Tuning a minibinder against the UmuC domain of DNA polymerase IV

The starting design was a helical minibinder of 92 residues, modelled against the UmuC domain of DNA polymerase IV from Alkaliphilus oremlandii.

Target sequence: IFLVDMNAFFISCEMTRNSKLIGIPAAVAGNPQNRTGIVLAANYEARRFGVKTAMTLNNALKLCPTMTVVPPDHRFYRQKSSEVMNLLSKYTPIIEQSSIDEAWLDMTGTENLFGKPADAAKLIMEDIKENLGLWCSIGISEGKFLSKMASDMKKPLGITELWKRDIQTKLWPLSIKSMHGVG

Starting binder sequence: SNSGKKLNREGATRALAYLVKKYLQIARKFDRVGNDRKGIRKLMKMVRKLMKDARAVWRRFTPKQRRMYRKVLENMMRDLRRILRELKRRLQ

Predicted starting complex, target first:
Amino acid sequence: IFLVDMNAFFISCEMTRNSKLIGIPAAVAGNPQNRTGIVLAANYEARRFGVKTAMTLNNALKLCPTMTVVPPDHRFYRQKSSEVMNLLSKYTPIIEQSSIDEAWLDMTGTENLFGKPADAAKLIMEDIKENLGLWCSIGISEGKFLSKMASDMKKPLGITELWKRDIQTKLWPLSIKSMHGVG
Amino acid sequence: SNSGKKLNREGATRALAYLVKKYLQIARKFDRVGNDRKGIRKLMKMVRKLMKDARAVWRRFTPKQRRMYRKVLENMMRDLRRILRELKRRLQ
């Protein structure tokens, strides 16, 4: 099972249609004309200043005063999500979308086409980047739960294998919030 | 025929999804067919059809699509040739 988790999805979608956002701190937040909104997604430039999802816009702007703020366009994000799901269908017919920015792939039986799990994940990540201009992290495991945990271990552009026999070595050094499935 | 018209991004996605889906169907049937001669002949037709379809898709790929998917199509053709050789051996 692969869990494909899109990195900073809403703001990454905006960056595909507005090149001025590339390379500068930017975030999608509700009602950017006043500071009562919540940060929905921040790019990695903004995250360097400590900006986080679910932070109030007021606090985010205290941390990063030069950050560009974009209102959400959920219809556009749904369209981009559909493009990602359609792209993923190249690799397996068995896809289970869990949210607008996450999907499980059953890659069973594909090794003769795509190689080892890590190599198949690299191909998927490259395909998404080249064809859609988006970034993802991919978790690889026997099941959905461990693949989701694996996807949270390395972001952005992370590929992490987390097999049952590896749990003690890879899981115990991580923070408690990684175990709670915060994504 | 259609050799001069290249696939757009959506068309390439649909084409590759079709090829992968058919390959997985063939691989599952190959694991189950054993020495059933009627089943072997039917599966050989499916393999040859998919090989023909894969070549047709390759001809319609842009240079970018070819760079992205060359290894996948090479692996598919290699495994389909292996399957076909084994099926022929079982019909002897």

The binder lay on the target through its first and third helices. Along helix 1, R9 hydrogen-bonded to the backbone of target N131, T13 and L16 rested on target K90, and A17 met target S89. Farther along, V20 and Y23 covered target L113, with V20 also reaching target F114, while L24 sat against a target loop at P93 and T110.

On helix 3, M68 lay across target D127 and E130, and Y69 hydrogen-bonded to target K90 and D127. Binder residues V72, N75, M76 and D79 lined the target stretch from N112 to F114.

All structures and binding changes described here were predicted by computer, and none was observed in an experiment. Each design was made from the best binder so far, called the template, and compared with it. Mutated positions always belong to the binder.

1. The first design combined K to E at position 64 with D to S at position 79, both on helix 3. K64 had no lasting contact with the target, while D79 rested on target N112. The design probably ranked worse, and the template was kept. E64 found no steady partner, S79 only grazed target N112, and target K90 packed against binder V20 instead of binder Y69. Neither mutation could be singled out as the cause.

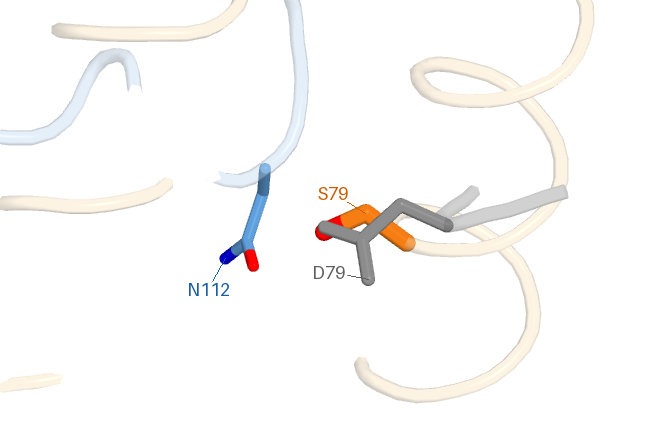
D to S at position 79 beside target N112, with the old side chain gray, the new one orange and target residues blue. Here and below, any dashes link polar atoms that lie close in one sampled model; the description keeps to bonds found in a majority of the models.

2. Y to N at position 23 was paired with Y to D at position 69. Y23 had leaned on target L113, and Y69 had bridged target K90 and D127. The pair was predicted to be harmless but no improvement, so it was not carried forward. N23 still met target L113 and hydrogen-bonded to target N112. D69 formed a salt bridge with target K90 but sat near the like charge of target D127, while binder R67 paired with target E130. Gains and penalties may have cancelled.

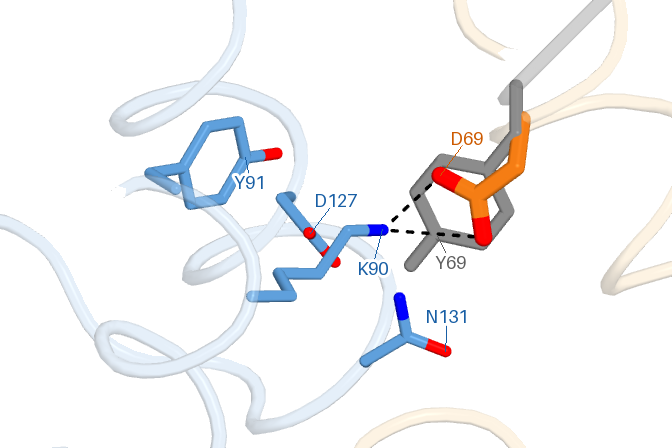
Y to D at position 69, with target K90, Y91, D127 and N131.

3. On helix 1, T to E at position 13 and A to N at position 17 replaced residues that touched target K90 and S89, respectively. This design probably scored below the template and was set aside. E13 lay against target K90 without forming a salt bridge, N17 hydrogen-bonded to target S89, and binder Y69 lost its packing on target K90. Polar groups must shed water to enter an interface, and the new bonds may not have repaid that cost.

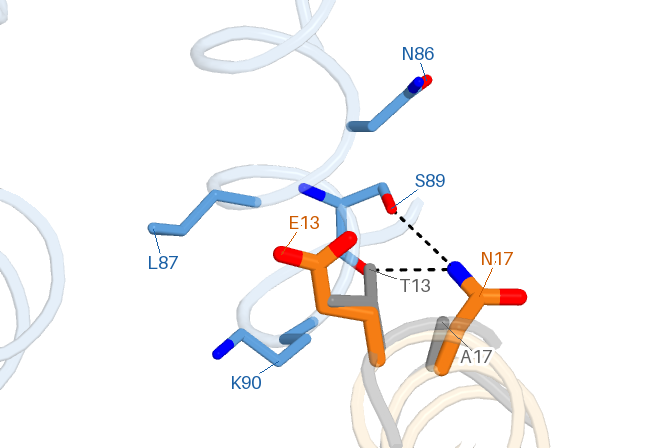
T to E at position 13 and A to N at position 17, with target N86, L87, S89 and K90.

4. R to K at position 78 accompanied D to S at position 79. R78 had no regular partner on the target, and D79 touched target N112. The design ranked about level with the template, which stayed in place. K78 remained free and S79 hardly reached target N112, but binder Y23 gained a hydrogen bond to that residue and binder R9 met target L132. Serine at position 79 therefore seemed tolerable, at least in this pairing.

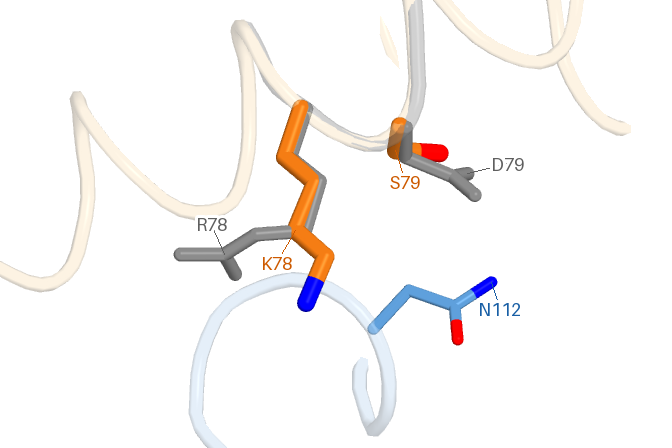
D to S at position 79 and R to K at position 78, with target N112.

5. V to T at position 72 and D to E at position 79 altered the helix 3 residues lying on target F114 and N112, respectively. The design came out ahead in the prediction and became the template. Both new residues kept the old partners, so the contacts did not explain the gain. Threonine adds a hydroxyl to a valine-like shape, and glutamate carries the same charge as aspartate on a longer arm. Either might have refined the fit.

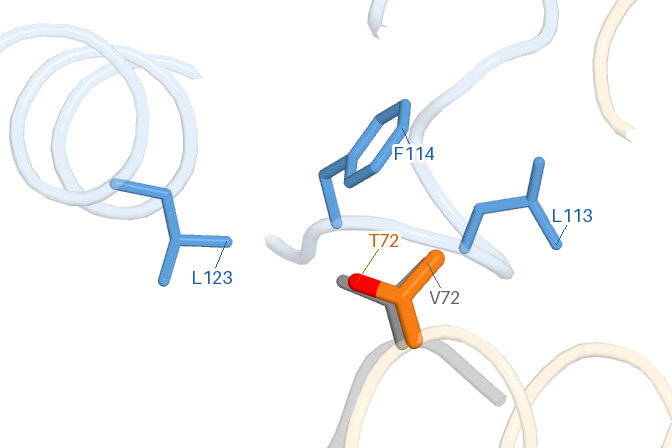
V to T at position 72, with target L113, F114 and L123.

6. L to H at position 24 came with N to Y at position 75. In the template, L24 nestled against target P93, G109 and T110, while N75 touched target L113 and hydrogen-bonded to its backbone. The design scored far below the template and was dropped. The binder could no longer be placed reliably, leaving no new contacts to interpret. A polar ring may have suited the loop poorly, or the bulky tyrosine may have disrupted the backbone bond.

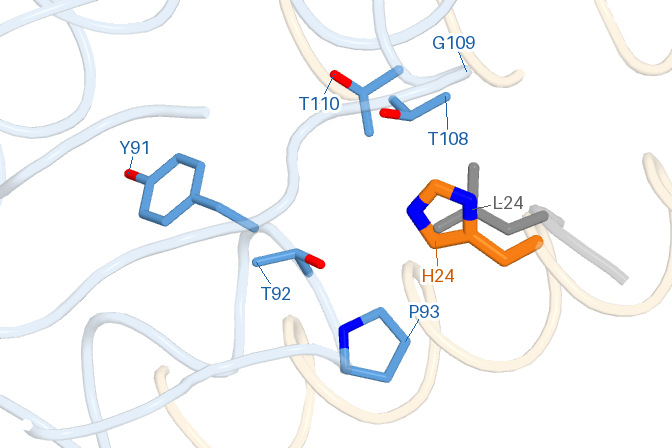
L to H at position 24, with target Y91, T92, P93, T108, G109 and T110.

7. Helix 1 next received T to N at position 13 and D to K at position 31. T13 had rested on target K90, and D31 had no persistent target contact. Together they were predicted to be helpful, and both entered the template. N13 packed against target N86 and K90 and hydrogen-bonded to the lysine, while K31 stayed unengaged. Binder M68 and Y69 also gained packing. The amide's new bond offered a plausible reason, although this design alone could not separate it from the charge reversal.

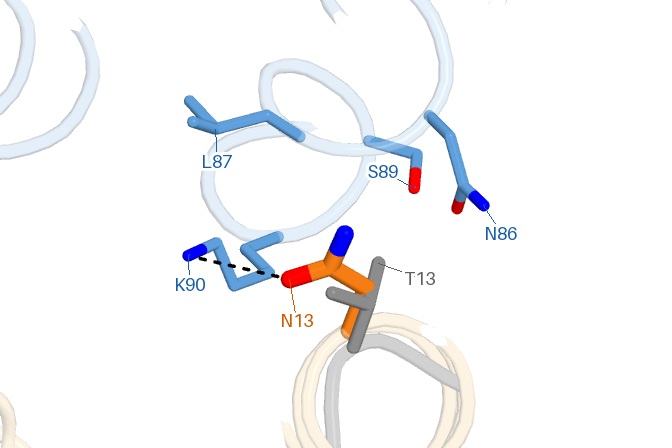
T to N at position 13, with target N86, L87, S89 and K90.

8. Y to W at position 69 replaced the helix 3 tyrosine, which in this template hydrogen-bonded to target K90, D127 and N131. The mutation ranked worse and was not kept. W69 packed against target K90, Y91 and L123 but made none of those bonds, and neighbouring binder M68 lost touch with target E126 and E130. The larger ring apparently could not make up for the hydroxyl at this charged spot.

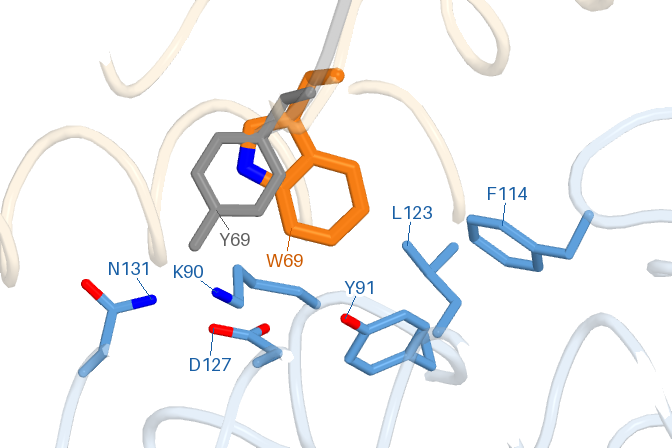
Y to W at position 69, with target K90, Y91, F114, L123, D127 and N131.

9. L to W at position 16 enlarged a helix 1 side chain that lay against target K90. It came out behind in the prediction, leaving the template unchanged. W16 kept that contact and hydrogen-bonded to the lysine's backbone, but binder N13 lost its own bond to the lysine, and binder M68 slipped off target E126 and D127. The added bulk probably disturbed more than it contributed.

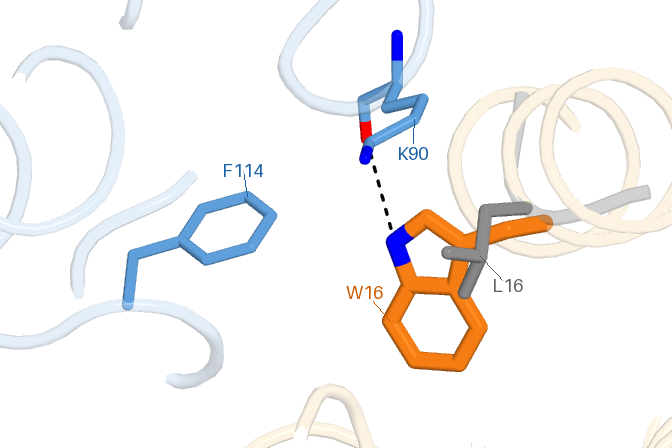
L to W at position 16, with target K90 and F114.

10. M to W at position 76 and E to I at position 79 changed the helix 3 residues touching target L113 and N112, respectively. The pair was predicted to be very harmful and was discarded. No trustworthy bound arrangement emerged. A rigid indole may not have fitted where flexible methionine did, or a branched hydrocarbon may have suited the polar edge poorly, but the two effects could not be told apart.

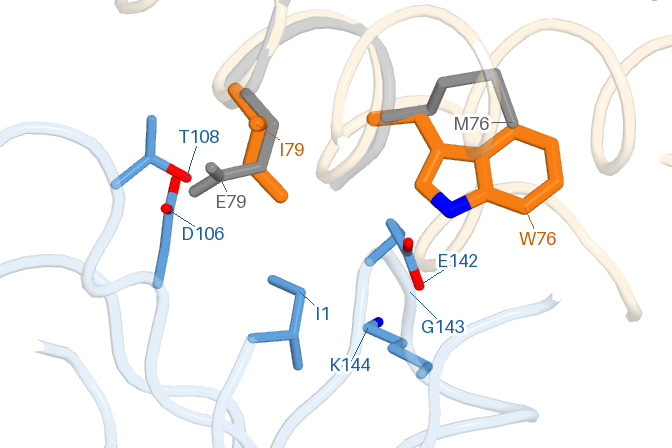
M to W at position 76 and E to I at position 79, with the template laid onto the new pose near target I1, D106, T108, E142, G143 and K144.

11. L to G at position 16 removed the side chain resting on target K90. This design scored above the template and replaced it. G16 scarcely brushed the lysine, and no new contact appeared to explain the result. Glycine usually destabilizes a helix, but here it may have relieved crowding around target K90, a reading that also fitted the poorer showing of tryptophan.

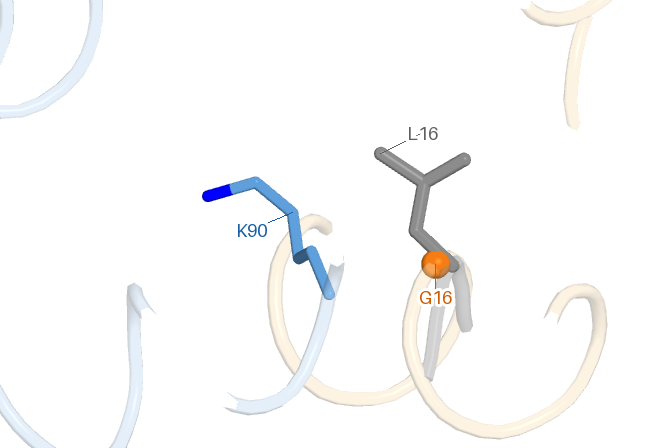
L to G at position 16, with target K90.

12. N to T at position 13 restored the starting residue. N13 had been touching target N86, L87 and K90 and hydrogen-bonding to the last of these. The reversion ranked far worse, so asparagine stayed. T13 still met target N86 and K90, but the hydrogen bond and the contact with target L87 were gone, as was a salt bridge from binder R9 to target E83. This single mutation isolated the value of asparagine, whose longer amide probably helped seat helix 1.

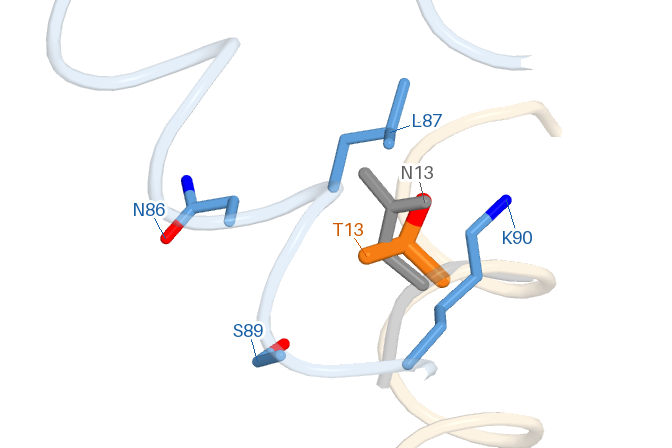
N to T at position 13, with target N86, L87, S89 and K90.

13. L to Q at position 24 was combined with K to R at position 64. L24 lay on target P93, G109 and T110, and K64 by now touched target E130 and bonded to its backbone. The design came out far behind in the prediction and was abandoned. Its placement on the target was too uncertain to read. As in design 6, a polar residue had replaced L24, suggesting that the loop favored a hydrophobic partner, though neither design tested this alone.

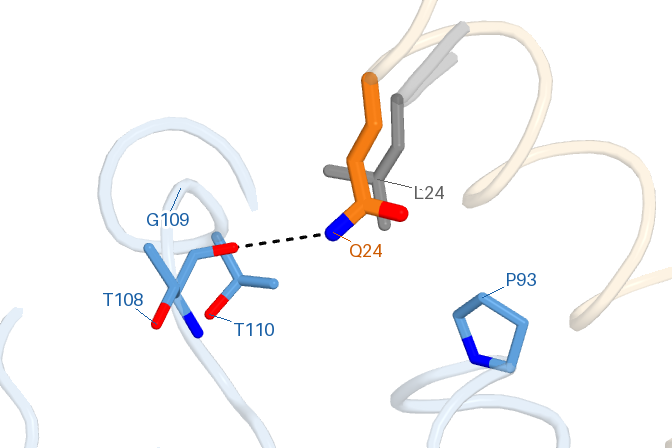
L to Q at position 24, with target P93, T108, G109 and T110.

14. V to M at position 20 lengthened a helix 1 residue that touched target L113. It scored far below the template, and valine was retained. M20 reached target Y91 and F114 as well, but binder N13 and Y69 lost their hydrogen bonds to target K90, and binder L24 parted from target T110. The longer side chain may have acted as a wedge, gaining contact at its neighbours' expense.

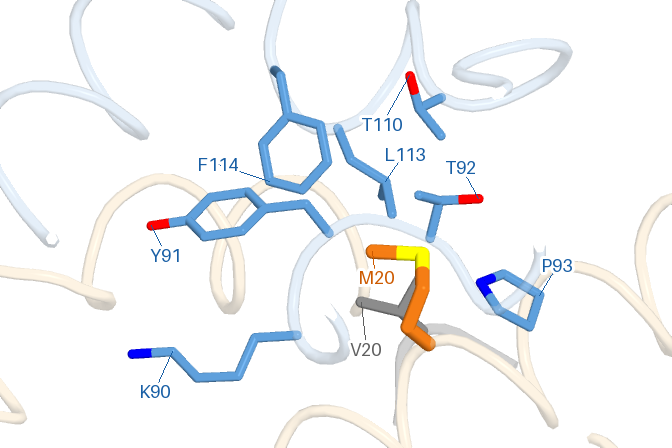
V to M at position 20, with target K90, Y91, T92, P93, T110, L113 and F114.

15. N to T at position 13 was joined by W to F at position 58. N13 engaged target N86, L87 and K90, whereas W58, on helix 2, had no stable target contact. The combination was predicted to be harmful and was not adopted. T13 again lacked the bond to target K90, and F58 stayed out of the interface. The setback was smaller than in design 12, so phenylalanine may have softened it indirectly.

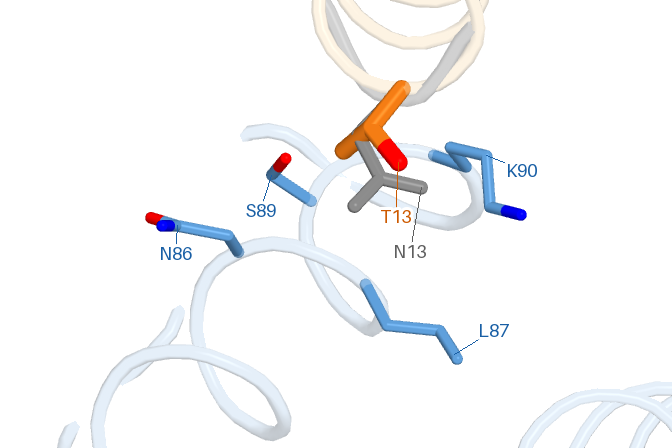
N to T at position 13, shown among target N86, L87, S89 and K90.

16. T to V at position 72 and E to S at position 79 revisited the partners of target F114 and N112. The design ranked worse, and the template stood. V72 still lay on target F114, while S79 made only glancing contact with target N112, which gained a hydrogen bond from binder Y23. The result supported the pairing from design 5 without showing which member mattered more.

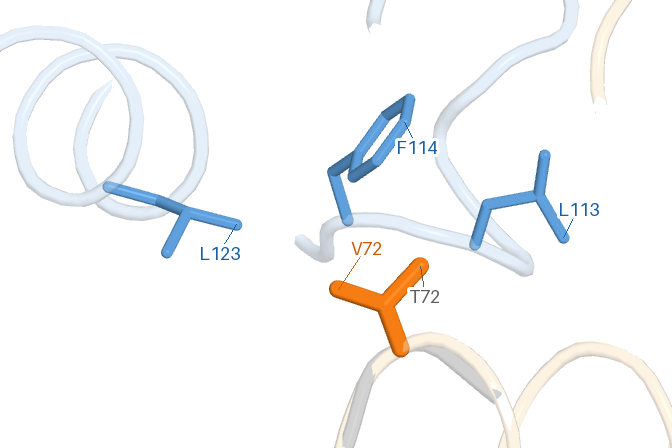
T to V at position 72, with target L113, F114 and L123.

The best binder overall was design 11, which ranked far better than the start and had a confidently predicted interface. It carried T to N at position 13, L to G at position 16, D to K at position 31, V to T at position 72 and D to E at position 79.

Final binder sequence: SNSGKKLNREGANRAGAYLVKKYLQIARKFKRVGNDRKGIRKLMKMVRKLMKDARAVWRRFTPKQRRMYRKTLENMMRELRRILRELKRRLQ

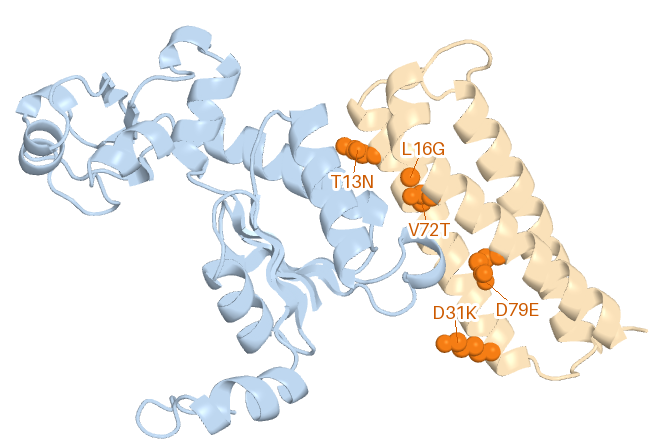
The whole final complex, with the target pale blue, the binder pale orange and the side chains that differ from the start as orange spheres.

Around target K90, the predictions favored hydrogen bonds with little crowding: asparagine at binder position 13, glycine at 16, and tyrosine over tryptophan at 69, although aspartate there was tolerated in one pairing. Binder R9, K64 and M68 bordered this polar patch, with R9 forming a salt bridge to target E83. Over target L113 and F114 and the adjoining loops, the predictions favored a compact valine at binder position 20 and, on the evidence of paired mutations only, leucine at 24, asparagine at 75, methionine at 76, and threonine at 72 together with glutamate at 79. They argued against extra bulk at positions 16, 20 and 69 and, less certainly, against polar residues at 24 or aromatic rings at 75 and 76. A larger side chain that gained contacts of its own still fared worse when it cost existing hydrogen bonds to target K90.